# A Greasy Groove with Charged Edges: Worked Problems in Binder Design

The target is a DUF4174 domain-containing protein from Zunongwangia, and the binder is a small protein of three helices. The site poses a mixed chemical problem. Much of it is greasy: the target's Phe3, Leu4, Ile8, Ile11, Leu26, Trp27 and Pro132 all want nonpolar partners. Around them sit charges, with acids at Glu28 and Asp108 and bases at Lys112 and Arg114. A binder must cover the first group without mishandling the second.

Structures and outcomes here are computed, not measured: each verdict reflects how a structure prediction model scores the variant's interface. Every mutation is in the binder, and each variant is compared with the working design, the best one so far.

Target sequence: MKFLAITILSIMALGNMNAQDNDSYLWENRLVLMLTNSIENSDFKEQLGEFRNKEEELEDRKIVVYQVTPKKYATGISDTPDWNKGDNFYEKFKKSNTPFEIILIGLDGGTKMRKKEFIPADEIFEKIDSMPLRRAELNALKKS

Starting design: SERMKRKIKKVIDKIHHALYELYKKGVLSAQAASYIAIEVDNYFPGPDNGEPGLEASDDLEALEEFFKQLQELLKQLEELLAAN

## The Asp108 edge and the Asp48 loop

His16, on helix 1, makes only slight contact with the target's Asp108 and Leu133. The mutation is His16Arg. How does it affect the predicted favourability of binding?

It goes up, and Arg16 joins the working design. In the model it forms a salt bridge with the target's Asp108 and lies against Trp27 and Leu133, though the like-charged Lys112 is near. The likely gain is a positive charge beside an acid.

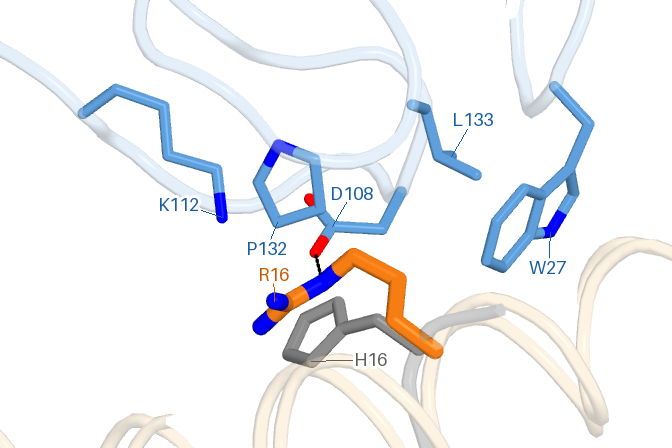
Close-up of His16Arg with the target's Trp27, Asp108, Lys112, Pro132 and Leu133; the old side chain is gray, the new one orange and the target blue. Each close-up shows one of several predicted models, with close polar atoms joined by dashes; the description keeps to bonds found in a majority of the models.

Next come three mutations together: Gln31Asn, Glu39Met and Asp48Tyr. Gln31 grazes the target's Asp23 and Leu26, Glu39 rests on Ile6, and Asp48, in a loop, touches Thr111 and forms a salt bridge with Arg114. Is this variant predicted to bind less well than the working design?

Yes, far less well, so the working design stands. Asn31 now meets the target's Met17 and Met39 meets Phe3. Tyr48 keeps Thr111 and hydrogen-bonds to the backbone of Lys112, but the salt bridge is gone. Losing that charge pair may contribute; the three effects cannot be separated.

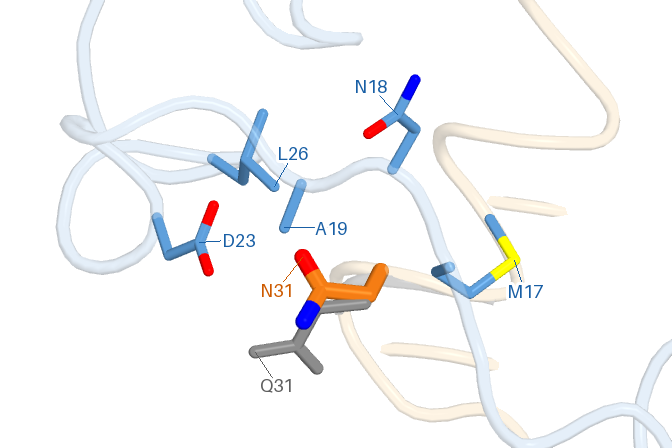
Close-up of Gln31Asn with the target's Met17, Asn18, Ala19, Asp23 and Leu26.

## The Trp27 surface

Tyr23, on helix 1, sits against the target's Trp27 and hydrogen-bonds to Glu28. Phe66, on helix 3, covers Phe3, while Val40 has no steady contact. The variant combines Tyr23Met, Val40Ala and Phe66Tyr. Does the model expect better binding?

No, much worse. Met23 still covers the target's Trp27 but cannot hydrogen-bond to Glu28 through its side chain, a plausible part of the cost. Tyr66 loses Phe3, and Ala40 remains without contact. Blame stays shared, and none of the three is kept.

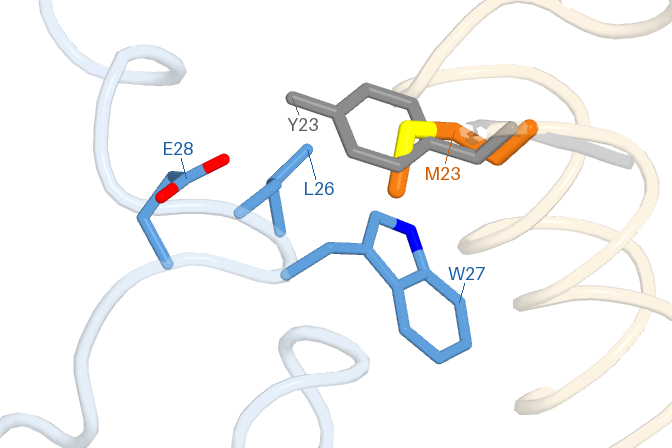
Close-up of Tyr23Met with the target's Leu26, Trp27 and Glu28.

Ala33, on helix 2, lies against the target's Trp27. A single mutation, Ala33Lys, puts a long, charged side chain there. What happens to the predicted favourability of binding?

It goes down sharply, and Ala33 stays. The model settles on no reliable arrangement, so there are no new contacts to interpret. The likely problem is size, charge or both, where a small side chain had met an aromatic one.

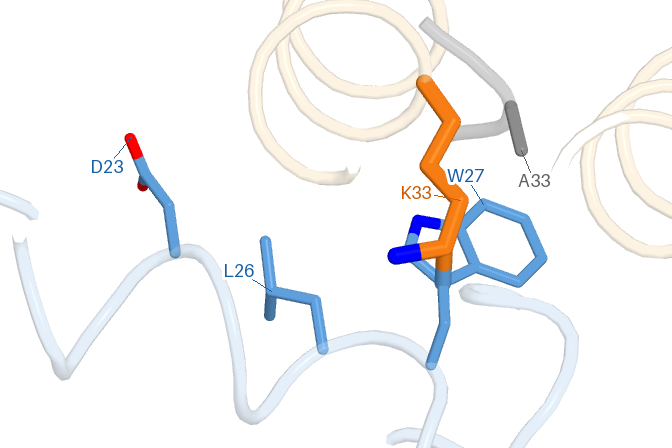
Close-up of Ala33Lys with the target's Asp23, Leu26 and Trp27.

Can the same helix carry different greasy side chains? The variant has Ala33Val, Ile36Val and Ala37Leu. Ala33 touches the target's Trp27, Ile36 touches Ile11, and Ala37 touches Asp108. Is it predicted to bind less well than the working design?

Yes, much less well, and again the placement is too uncertain to read contacts from. Two side chains grow and one shrinks, so poor fit is a reasonable suspicion, but no single mutation can be held responsible. The helix remains as it was.

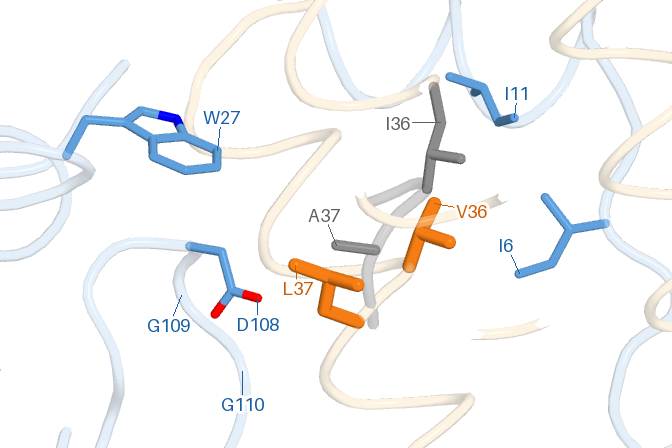
Close-up of Ile36Val and Ala37Leu with the target's Ile6, Ile11, Trp27, Asp108, Gly109 and Gly110.

## Pro132 and the Phe3–Leu4 segment

His17, on helix 1, covers the target's Pro132 and Leu133. On helix 3, Glu65 has no steady contact, while Gln69 covers Phe3 and Leu4 and hydrogen-bonds to Leu4's backbone. The mutations are His17Ile, Glu65Lys and Gln69Glu. Does the binder bind better with them, by prediction?

Yes, better, and all three are carried forward. Ile17 keeps the target's Pro132, Lys65 gains Phe3, and Glu69 keeps Phe3 and the hydrogen bond to Leu4's backbone. Arg16 gives up Trp27. A nonpolar side chain suits Pro132, which may help, but the gain belongs to the trio.

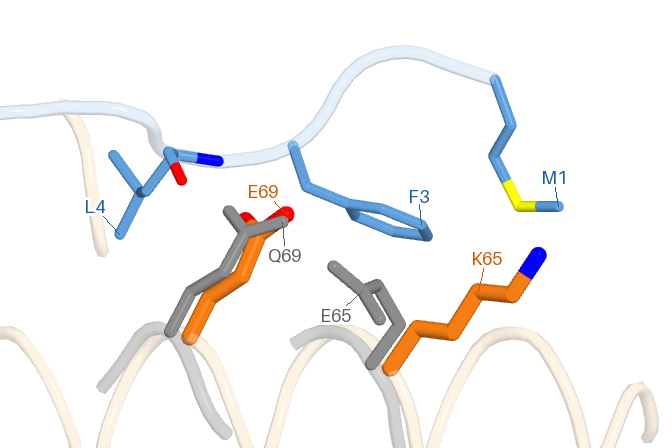
Close-up of Glu65Lys and Gln69Glu with the target's Met1, Phe3 and Leu4.

## Leu26, Trp27 and the neighbouring loops

Ala30, on helix 2, touches the target's Leu26, and its backbone hydrogen-bonds to Trp27. The mutation is Ala30Ser. How does the predicted favourability of binding respond?

It is essentially unaffected, so the working design keeps Ala30. Ser30 retains both contacts, probably because it is nearly as small and the hydrogen bond comes from the backbone.

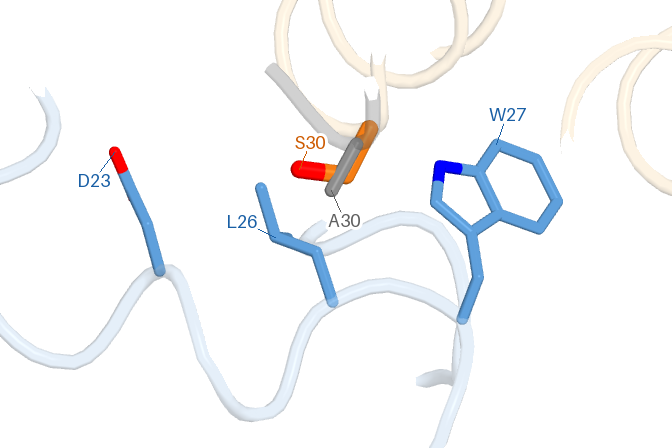
Close-up of Ala30Ser with the target's Asp23, Leu26 and Trp27.

Glu51 lies in a loop, with no steady contact to the target. Does the Glu51Pro variant bind less well than the working design, according to the model?

Yes, less well, and Glu51 is retained. Pro51 touches nothing either, but nearby Asp48 loses the target's Thr111 and Arg114, while Asn49 gains a hydrogen bond to Thr111's backbone. Proline restricts the backbone, so it may disturb how the loop presents Asp48.

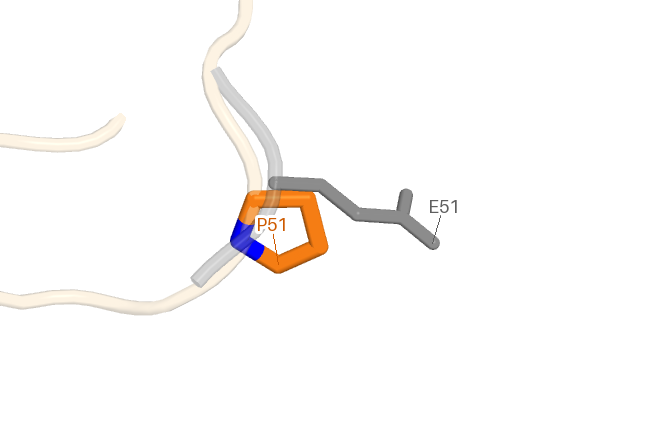
Close-up of Glu51Pro, with no target residue close enough to be drawn.

Tyr23 returns in a new combination: Tyr23Lys, Ala62Ser and Leu73Val. Tyr23 still covers the target's Trp27 and hydrogen-bonds to Glu28; Ala62 only skims Phe3, and Leu73 skims Leu4 and Ile6. Is binding predicted to improve?

No, it is worse, and these mutations are dropped. Lys23 keeps the target's Trp27 and forms a salt bridge with Glu28, while Val73 reaches Ala5 and Ile8. Ser62 loses its slight contact, and Tyr43 and Lys65 both lose Phe3. Losing an aromatic side chain beside Trp27 may matter, though the mutations are not isolated.

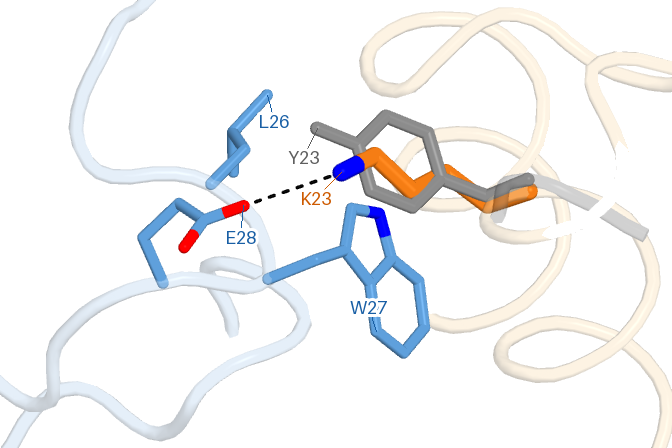
Close-up of Tyr23Lys with the target's Leu26, Trp27 and Glu28.

Ser34, on helix 2, touches the target's Leu26 and hydrogen-bonds to Asp108's backbone. Leu28 lightly meets Ile11, and Leu54 has no steady contact. With Leu28Phe, Ser34Tyr and Leu54Val together, where does the predicted favourability of binding go?

Down, by a large margin; the working design is unchanged. Phe28 makes fuller contact with the target's Ile11, and Tyr34 keeps Leu26 but loses the hydrogen bond to Asp108. Val54 still touches nothing. Tyrosine's bulk may fit poorly at 34, but the bundle prevents a firm assignment.

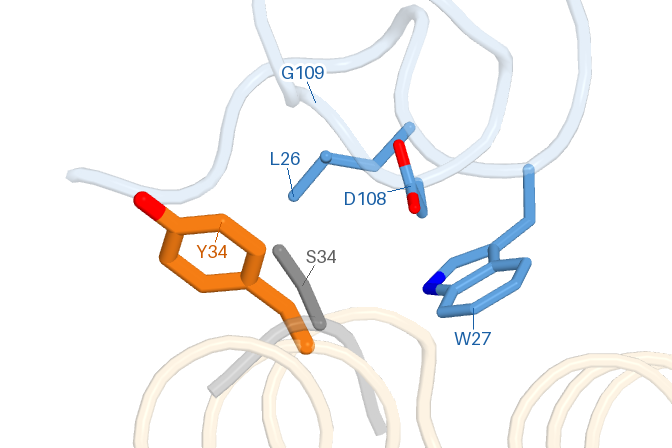
Close-up of Ser34Tyr with the target's Leu26, Trp27, Asp108 and Gly109.

## Asp108 again, and the Leu4–Ile8 segment

Arg16 holds its salt bridge with the target's Asp108, near the like-charged Lys112. The mutation Arg16His restores the original residue, now among different neighbours. Is the variant predicted to bind less well than the working design?

No, about equally well, so Arg16 is kept. His16 now hydrogen-bonds to the target's Asp108, where in the starting design it made only slight contact. Both side chains can offer Asp108 a polar partner, which may be why the exchange costs little here.

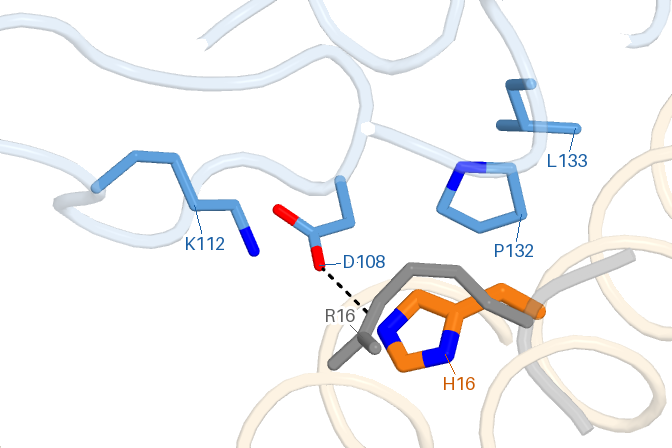
Close-up of Arg16His with the target's Asp108, Lys112, Pro132 and Leu133.

Another variant joins Ala33Ser, Ala62Pro and Leu73Glu. Ala33 touches the target's Trp27, Ala62 skims Phe3, and Leu73 skims Leu4 and Ile6. Does the model expect tighter binding?

No, about the same, and none is adopted. Ser33 still touches the target's Trp27, Pro62 still skims Phe3, and Glu73 meets Thr7 and hydrogen-bonds to Ile8's backbone. Serine's small size plausibly suits position 33, though small effects could be cancelling.

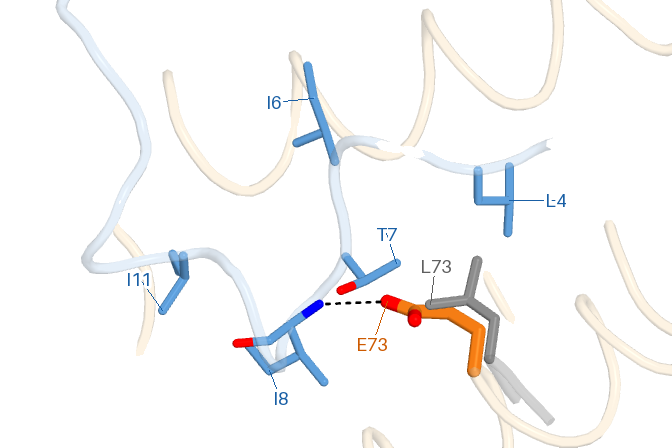
Close-up of Leu73Glu with the target's Leu4, Ile6, Thr7, Ile8 and Ile11.

## Lys112, and residues away from the contact

Tyr20 covers the target's Trp27 and Leu133. Asp41 forms a salt bridge with Lys112 despite the nearby acid Asp108, and Leu80 touches Met12. The mutations are Tyr20Lys, Asp41Lys and Leu80Tyr. How does predicted favourability change?

It drops steeply, and the model finds no dependable placement. All three are rejected. Lys41 would replace an attraction to the target's Lys112 with a repulsion, one likely factor among three.

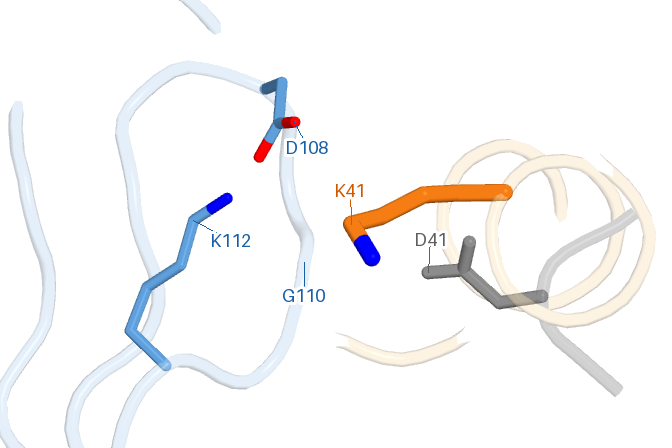
Close-up of Asp41Lys with the target's Asp108, Gly110 and Lys112.

Leu54, in a loop, has no steady contact with the target. Does the Leu54Asp variant bind less well than the working design, by prediction?

Yes, less well, and Leu54 stays. Asp54 touches nothing, but Asp48 loses its contacts with the target's Thr111 and Ile38 loses Gly109. Tyr23 and Ala37 gain contacts with Glu28 and Trp27. Nothing at position 54 itself explains the drop.

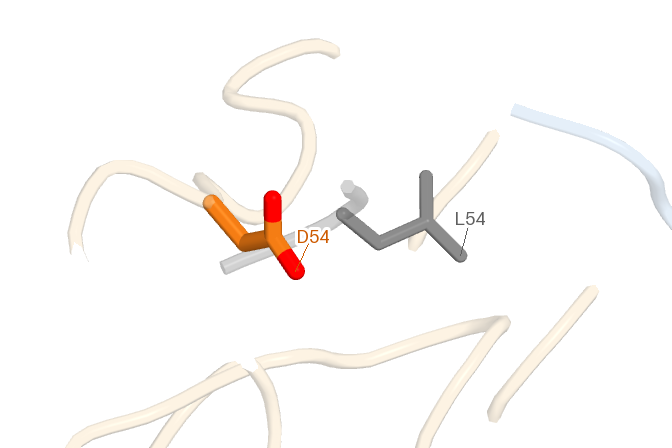
Close-up of Leu54Asp, the old binder laid onto the new pose, with no target residue close enough to be drawn.

Ala56 is another loop residue without steady contact. Does the binder do better with Ala56Ser, according to the model?

No, about the same, so Ala56 remains. Ser56 makes no contact; elsewhere, Leu77 gains the target's Ile8 while Glu69 loses its hydrogen bond to Leu4. One small side chain replacing another outside the contact is plausibly mild.

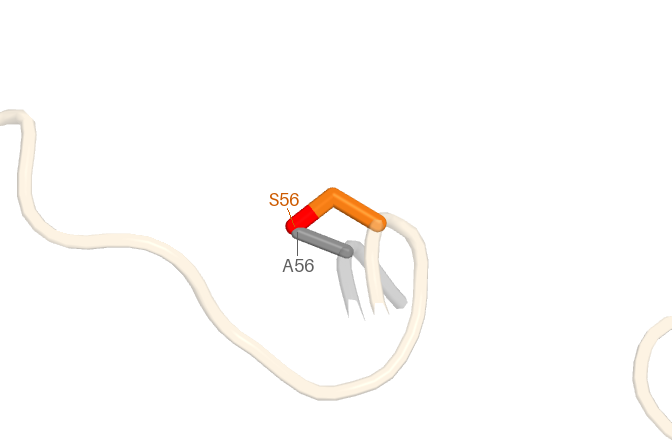
Close-up of Ala56Ser, with no target residue close enough to be drawn.

The next variant has Gln31Asn, Ser34Glu and Leu54Met. Gln31 lightly meets several target residues, including Asp23 and Leu26; Ser34 touches Leu26 and hydrogen-bonds to Asp108's backbone; Leu54 is free of contact. What happens to the predicted favourability of binding?

It falls a long way, leaving the working design in place. Asn31 keeps slight contact with the target's Asn18 and Leu26. Glu34 keeps Leu26 but loses the hydrogen bond, and Met54 gains nothing. A negative charge near Asp108 is a likely liability, though not an isolated one.

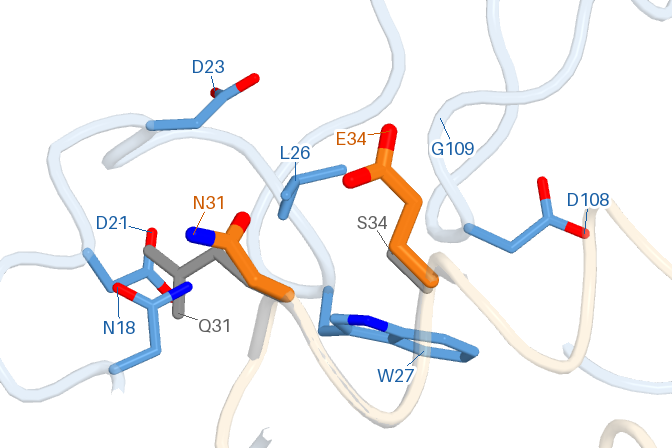
Close-up of Gln31Asn and Ser34Glu with the target's Asn18, Asp21, Asp23, Leu26, Trp27, Asp108 and Gly109.

## Pro132, Leu26 and Ile8 together

Asp13 touches the target's Pro132. Ala30 touches Leu26 and hydrogen-bonds through its backbone to Trp27. Gln76 covers Ile8 and hydrogen-bonds to its backbone. With Asp13Glu, Ala30Tyr and Gln76Ile, is the variant predicted to bind less well than the working design?

Yes, far less well, and with no trustworthy placement to examine. The three are discarded. Tyrosine is much bulkier than the alanine or serine accepted at 30, a reasonable suspect but not a proven one.

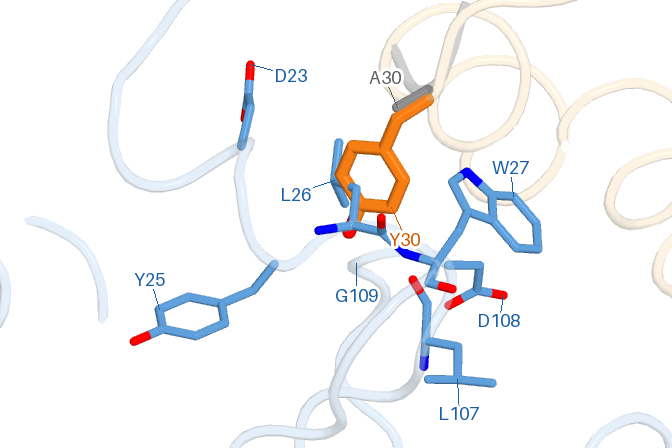
Close-up of Ala30Tyr, the variant laid onto the earlier design's pose, with the target's Asp23, Tyr25, Leu26, Trp27, Leu107, Asp108 and Gly109.

## The design that remains

The best design overall carries His16Arg, His17Ile, Glu65Lys and Gln69Glu, and is predicted to bind better than the starting design.

Final design: SERMKRKIKKVIDKIRIALYELYKKGVLSAQAASYIAIEVDNYFPGPDNGEPGLEASDDLEALEKFFKELQELLKQLEELLAAN

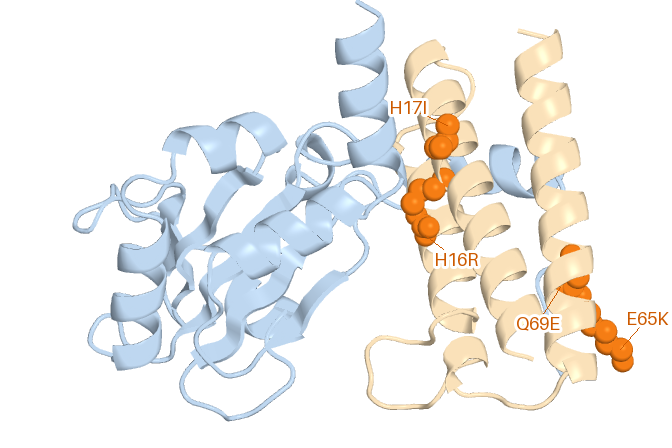
The whole final complex, target pale blue and binder pale orange, with the side chains that differ from the start as orange spheres.

## What this target wants from a binder

Around the target's Trp27, the predictions favor small residues at 30 and 33: serine is tolerated at both, while lysine at 33 fails on its own. Tyrosine looks preferable at 23, since methionine and lysine both appear in losing combinations. Tyr20 is worth keeping, on weaker evidence.

Near the target's Asp108, they favor arginine or histidine at 16, and a small polar serine at 34, where tyrosine and glutamate both accompany large losses. Acids at 41 and 48 face the target's Lys112 and Arg114; replacing either coincides with a large loss, always in company. Loop residues 51 and 54 deserve care even without touching the target.

Along the target's Phe3–Ile8 segment, Phe66, Lys65, Glu69 and Gln76 supply greasy cover and hydrogen bonds, and position 73 appears permissive. Isoleucine at 17 suits Pro132, though its benefit was seen only alongside Lys65 and Glu69. Above all, the predictions advise against bulk where helix 2 meets Trp27, and against charges that repel their neighbours.